Interviewer: What surface does this minibinder cover on the bacterial phosphohistidine phosphatase SixA?

The target is: MELYLVQHGEAKRKTEDPQRPLTGRGRDEVQRVAAFAARTGLKVSQVRHSGKRRAEETASILAEHLSPSEGVLAVPGLDPMDDVRPIAQALQKETAPLMLVGHLPFMDRLAGLLVTSNQDCSVVRFRMGGIVCLEGEGDDWAIRWVLTPELVA

The starting binder is: MSAREAVREFFEILGEYYDDVEVEDVEAEVERYDESELEEVREVYYRGKDRGPRKAARQLLKIFRRLREARRR

Predicted complex (target, then binder):
């Protein structure tokens, strides 16, 4: 199974805008990464996100380029400080390529849990607007690649 | 300084590495625990501020995760 973990693009600070939408730079970076991913033939069946505005906007841009057959869905359990274990357990039932758009530290801990069985083991540096591709099944996961805005600028 | 004060200062630094971790969320978490429960946090703060704030940030979040799990029982 292919799993794509995304930290939302750069977002406004809460003091600037309480809804924390993406900044212009954040949108541009996500658009460039999404366009590159689409040109490489990246396929996902669904894009799921936390429901926070910055994650939703990031997911929408990605979906515009990747055209997931099952669309974009807000789901519970992807907030920054949520327990990663329910999501990791649910992934055992997934067989189609899936993209999750959310936050740190959640994504960092999920990747660590999948790859090393230890959510406190940091295995990859996330970048706002970047994509981390994991591949695996059961308790056998590895990072295949990381795509960041800098690599496609 | 107290463990609570150390945690507040450390989370102010964390914004550079985890822009989704807000002071209000940290304040709520810190207020749920007494000084003795947060003592490990203070040790991580003093050790981590000189050796690498990113690694110290991860250890701090690990401590809070363990404390929250203990209270869910």
């Amino acid at each position: 199974m292919e799993l794509y973990l995304v930290q939302h693009g750069e977002a406004k600070r809460k003091t600037e805008d309480p809804q924390r939408p993406l900044t212009g730079r954040g949108r541009d970076e996500v658009q460039r990464v999404a366009a590159f991913a689409a040109r490489t033939g990246l396929k996902v069946s669904q894009v799921r996100h936390s429901g926070k505005r910055r994650a939703e906007e990031t997911a929408s841009i990605l979906a515009e380029h990747l055209s997931p057959s099952e669309g974009v869905l807000a789901v519970p359990g992807l907030d920054p400080m949520d327990d990663v274990r329910p999501i990791a357990q649910a992934l055992q039932k997934e067989t189609a390529p899936l993209m999750l758009v959310g936050h740190l530290p959640f994504m960092d801990r999920l990747a660590g849990l999948l790859v090393t069985s230890n959510q406190d083991c940091s295995v990859v540096r996330f970048r706002m607007g970047g994509i981390v591709c994991l591949e695996g099944e059961g308790d056998d996961w590895a990072i295949r690649w990381v795509l960041t805005p800098e690599l496609v600028a | 300084m107290s463990a609570r004060e150390a945690v507040r200062e450390f989370f102010e630094i964390l914004g550079e590495y985890y822009d989704d971790v807000e002071v209000e969320d940290v304040e709520a978490e810190v207020e749920r625990y007494d000084e003795s429960e947060l003592e490990e946090v203070r040790e991580v703060y003093y050790r981590g501020k000189d050796r690498g704030p990113r690694k110290a940030a991860r250890q701090l979040l690990k401590i809070f995760r363990r404390l929250r799990e203990a209270r869910r029982r």

Designer: It covers a basic pocket and a neighbouring hydrophobic patch. From a binder loop, D20 hydrogen-bonds to target H8 and H103 and forms salt bridges with target R20 and R54, while Y18 rests on target L104 and P105. Binder helix 4 crosses target M81 and reaches D120 and R125. All structures are modelled, and all binding effects are computed from them rather than measured. Each trial mutates the parent, the best binder so far, and only improvements carry forward.

Interviewer: What comes of D to P at position 19, D to M at 25 and R to L at 51?

Designer: The trial ranks better and becomes the parent. In helix 2, M25 gains hydrophobic packing against target M81. Loop residue 19 gives up its bonds to target R20, and 51 makes no contact. No mutation can be credited alone.

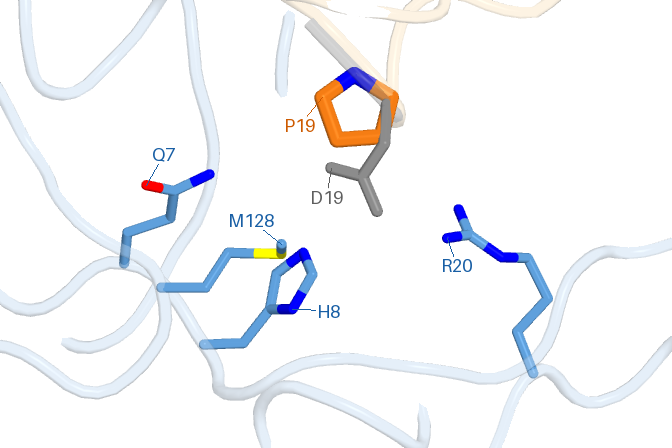
D to P at position 19 near target Q7, R20 and M128, with the old side chain gray, the new orange and the target blue. Only one of the repeated predictions is pictured each time, with dashes for its possible hydrogen bonds; a bond that most other predictions lack is treated as absent in the text.

Interviewer: In helix 4, R to Q at position 58, R to M at 65 and R to L at 68?

Designer: Predicted binding holds level. M65 and L68 both meet target M81, perhaps offsetting the lost bonds from binder R65 to target Q119 and D120.

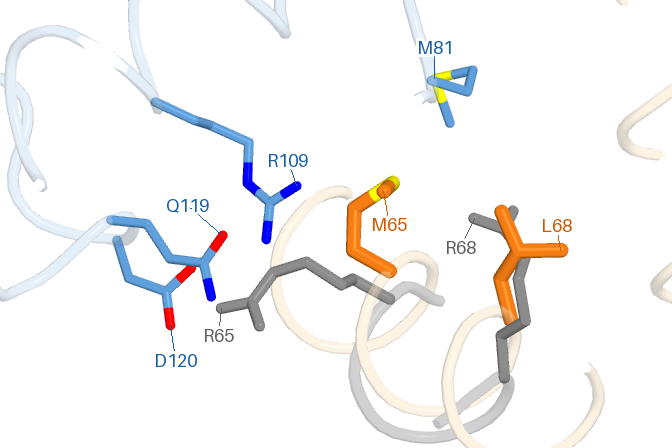
R to M at 65 and R to L at 68, near target M81 and D120.

Interviewer: P to E at position 19, V to L at 23 and R to K at 58?

Designer: This ranks far worse, with no reliable binding pose. Binder P19 lies beside D20, so another acid might disturb that loop, but the cause is unresolved.

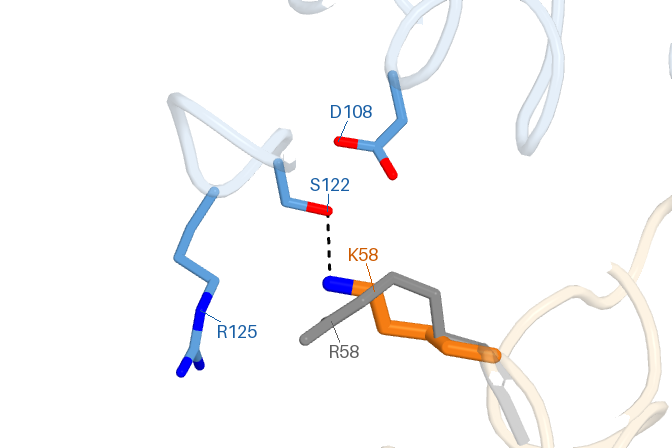
R to K at 58, near target S122 and R125.

Interviewer: Y to V at position 17, with R to K at 58?

Designer: The ranking hardly moves. Residue 17 in helix 1 loses only a glancing contact with target L104, and K58 hydrogen-bonds to target S122. Lysine alone therefore seems unlikely to explain the previous trial.

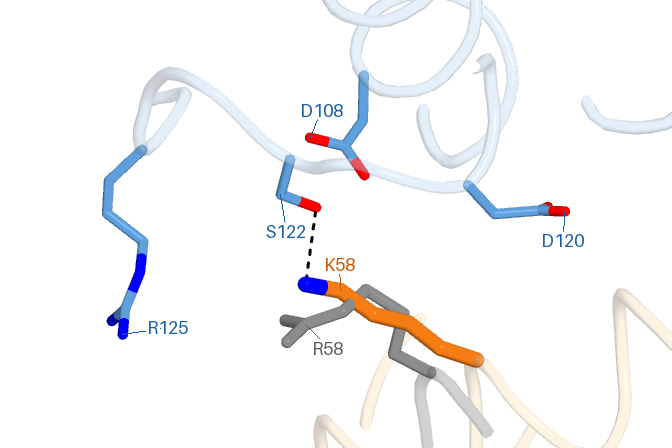
R to K at 58, near target D120 and S122.

Interviewer: E to Q at position 22, M to Q at 25 and L to Y at 61?

Designer: They are predicted to impair binding severely, and the binder cannot be placed with confidence. Losing the salt bridge from E22 to target K14 may matter, as may altering two side chains that pack against target M81.

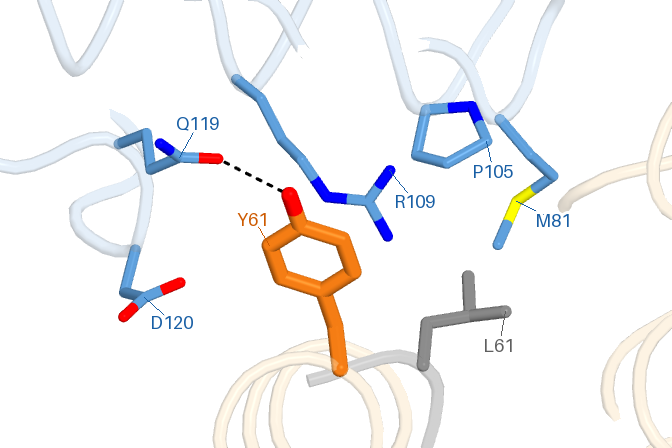
L to Y at 61, near target M81, P105 and R109.

Interviewer: V to A at position 7, with R to K at 58?

Designer: It is roughly a tie in the prediction. Residue 7 is off the interface. K58 hydrogen-bonds to target S122 and the D120 backbone, while the bridge to target K14 disappears.

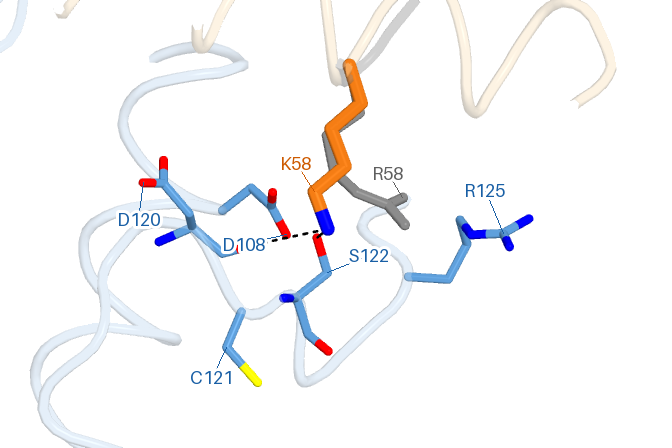
R to K at 58, beside target D120, C121 and S122.

Interviewer: Y to I at position 17, D to Q at 20 and R to D at 54?

Designer: That comes out far behind in the prediction, without a dependable pose. Glutamine removes the charge suited to the basic pocket, a plausible cause, though binder R54's packing against target R125 is also at stake.

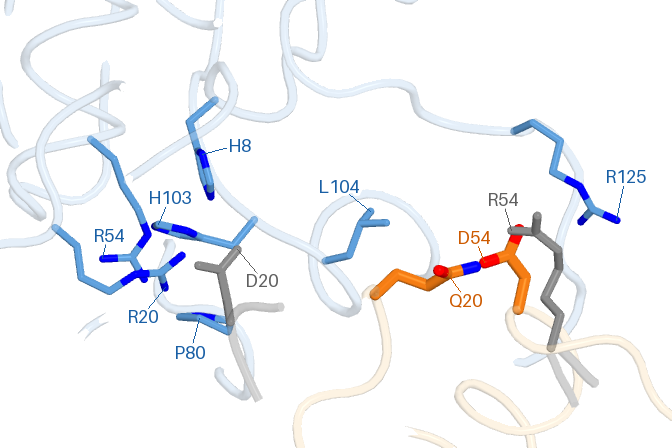
D to Q at 20 and R to D at 54, overlaid on the parent's pose near target H8 and R125.

Interviewer: L to I at position 61 and R to N at 65?

Designer: The pair is expected to reduce affinity. I61 still packs against target M81 and P105, but the backbone hydrogen bond to target R109 goes. N65, probably too short, loses arginine's bonds to target Q119 and D120.

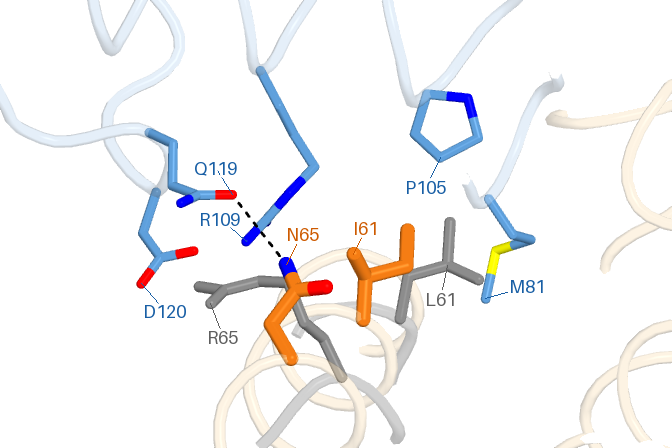
L to I at 61 and R to N at 65, near target R109 and D120.

Interviewer: A to R at position 3 and E to G at 31?

Designer: This comes out ahead in the prediction and is kept. Neither residue, in helices 1 and 2, touches SixA, so the effect may be indirect: binder L14 and V21 now pack against target M81, and P19 gains a backbone hydrogen bond to target R20.

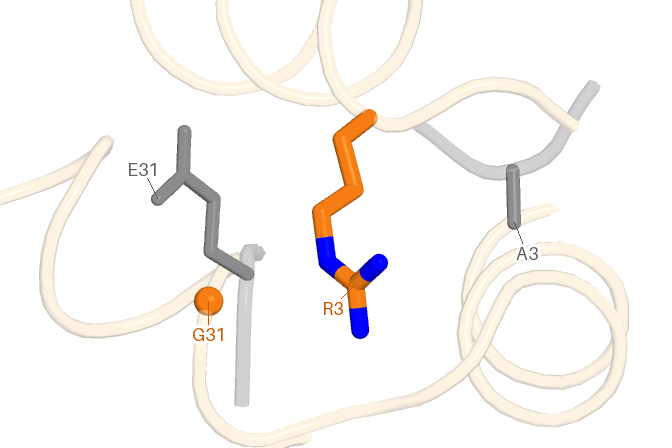
A to R at 3 and E to G at 31, with the old binder overlaid on the new pose.

Interviewer: In the loop, Y to K at position 18, P to K at 19 and D to E at 20?

Designer: The trial ranks far worse and yields no trustworthy pose. Glutamate keeps the charge but may be too long for the pocket, and lysine replaces the ring covering target L104 and P105.

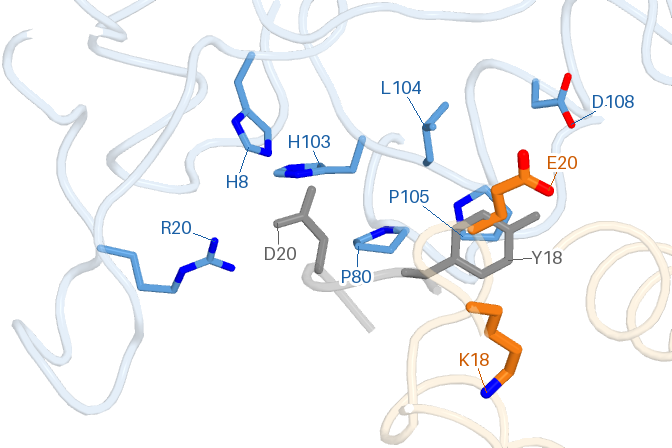
D to E at 20 and Y to K at 18, on the parent's pose near target H103 and L104.

Interviewer: D to F at position 20 and R to T at 65?

Designer: Expected affinity falls sharply, and the placement is uncertain. Neither replacement can form its predecessor's salt bridges, in the pocket or with target D120.

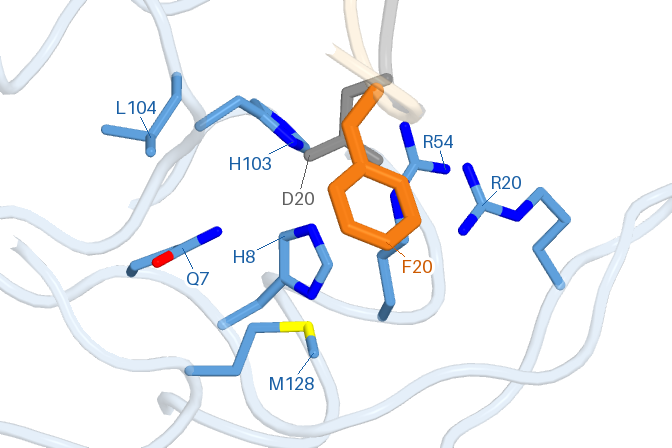
D to F at 20, on the parent's pose near target H8, R20 and R54.

Interviewer: D to N at position 20, E to K at 22 and M to L at 25?

Designer: These land far behind in the prediction, with no convincing pose. Asparagine has aspartate's size without its charge, and K22 could repel target K14. The effect of L25 cannot be separated.

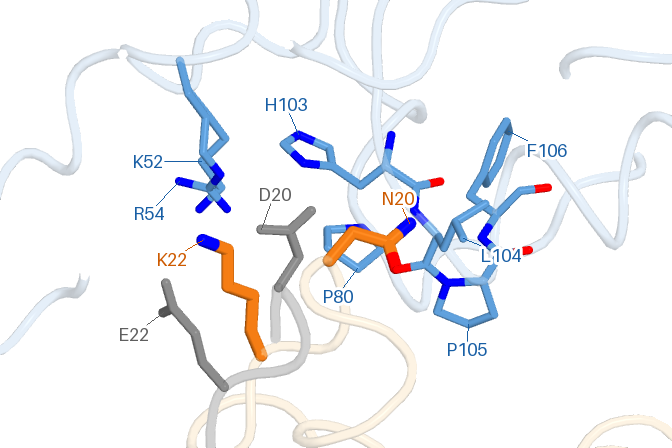
D to N at 20 and E to K at 22, on the parent's pose near target K52 and R54.

Interviewer: D to L at position 20, with R to T at 65?

Designer: Predicted binding is much weaker, and no clear pose emerges. Leucine, like phenylalanine, offers the polar pocket no side-chain hydrogen bonds, although both trials also remove binder R65.

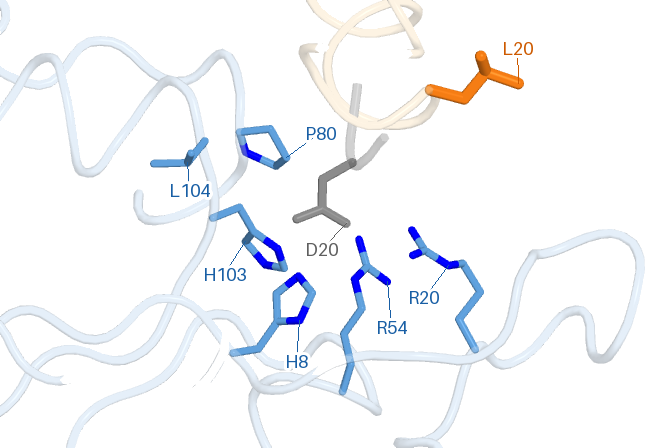
D to L at 20, on the parent's pose near target H8 and H103.

Interviewer: L to K at position 14 and R to P at 54?

Designer: Together they rank far worse, leaving the pose in doubt. Lysine puts charge where binder L14 meets target M81. Proline may distort helix 4 and removes the side chain contacting target S122 and R125.

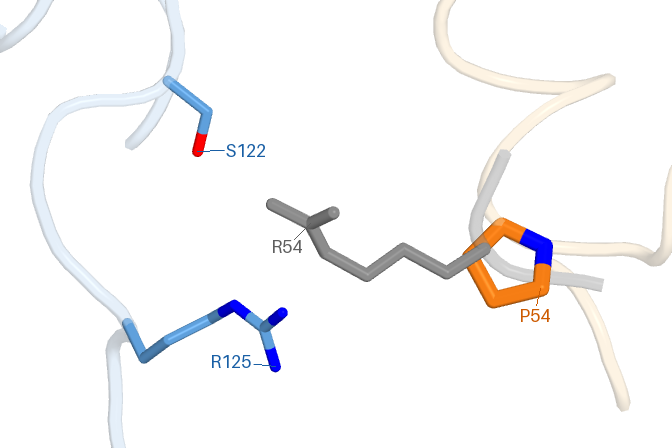
R to P at 54, on the parent's pose near target S122 and R125.

Interviewer: S to A at position 36, R to K at 58 and R to E at 72?

Designer: This trial is predicted to improve binding and becomes the parent. In helix 4, E72 turns repulsion from target R85 into a salt bridge, despite nearby target D83. K58 pairs with target D108, while A36 makes no contact. Earlier ties involving K58 suggest that E72 contributes, without isolating it.

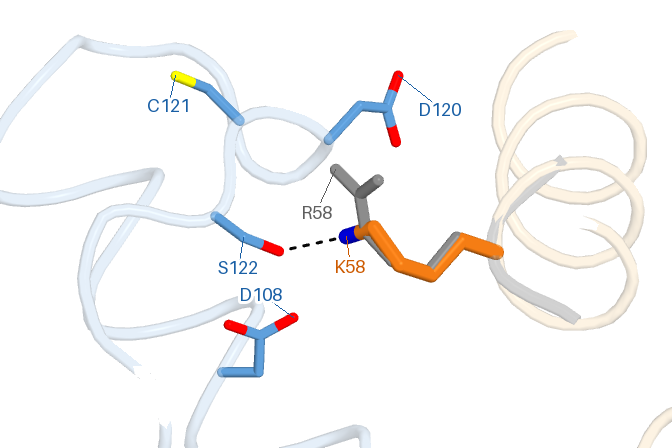
R to K at 58, near target D108 and S122.

Interviewer: R to E at position 4 and L to A at 60?

Designer: They are expected to enhance affinity, and both carry forward. Neither touches SixA, but binder L61 and F64 gain packing against target M81 as the bridge to target D108 is lost. Helix 4 may settle differently.

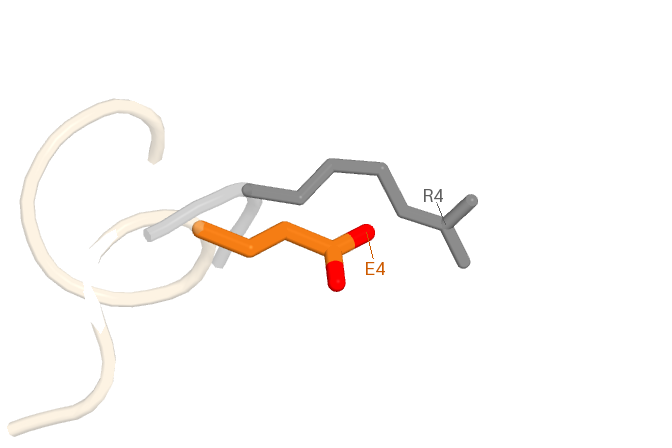
R to E at 4, with no target residue close enough to draw.

Interviewer: E to L at position 9 and R to V at 47?

Designer: The prediction is essentially unchanged. These positions, in helices 1 and 3, have no lasting target contact before or after.

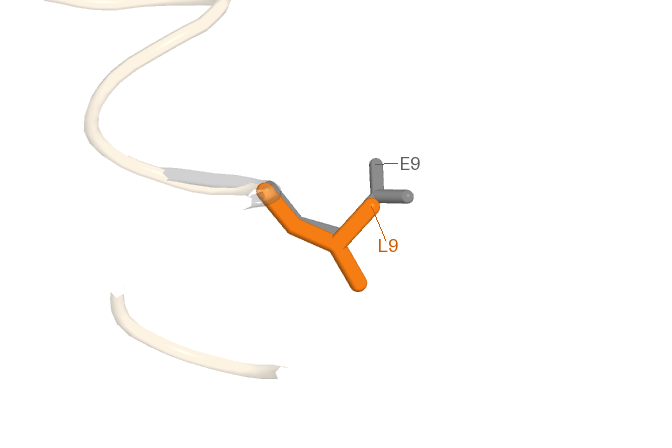
E to L at 9, with no target residue nearby.

Interviewer: E to A at position 16, V to P at 23 and R to E at 42?

Designer: That ranks about even with the parent. All three, spread over helices 1 to 3, stay off the interface.

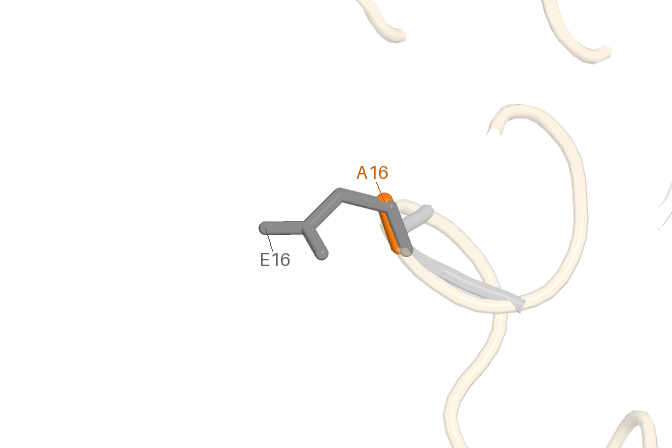
E to A at 16, with no target residue nearby.

Interviewer: Which design is best overall?

Designer: The parent formed by the mutations at positions 4 and 60 ranks far better than the start and has a confidently predicted interface. Its sequence is: MSREEAVREFFEILGEYYPDVEVEMVEAEVGRYDEAELEEVREVYYRGKDLGPRKAAKQALKIFRRLREARER

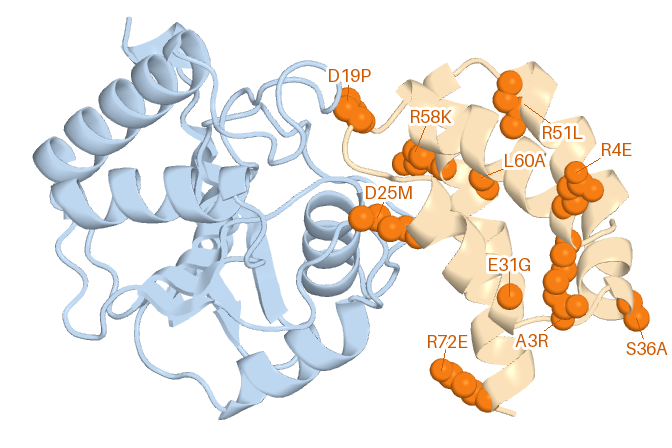
The final complex, with the target pale blue, the binder pale orange and side chains that differ from the start as orange spheres.

Interviewer: What does SixA want from a binder?

Designer: The predictions favor a short acid, D20, among the pocket's histidines and arginines. Every trial replacing it ranks far worse, though always alongside other mutations. They also favor aromatic Y18 over target L104 and P105, and hydrophobic V21, M25, L61 and F64 around target M81.

At the rim, they favor complementary charges: binder E22 with target K14, binder R65 with target D120, binder R68 with target D83, and binder E72 with target R85. Binder R54 and K58 supply hydrogen bonds to target S122.

The modelling argues against combinations that neutralize or enlarge binder residue 20, shorten 65, make the contacts around target M81 polar, or put proline at binder position 54.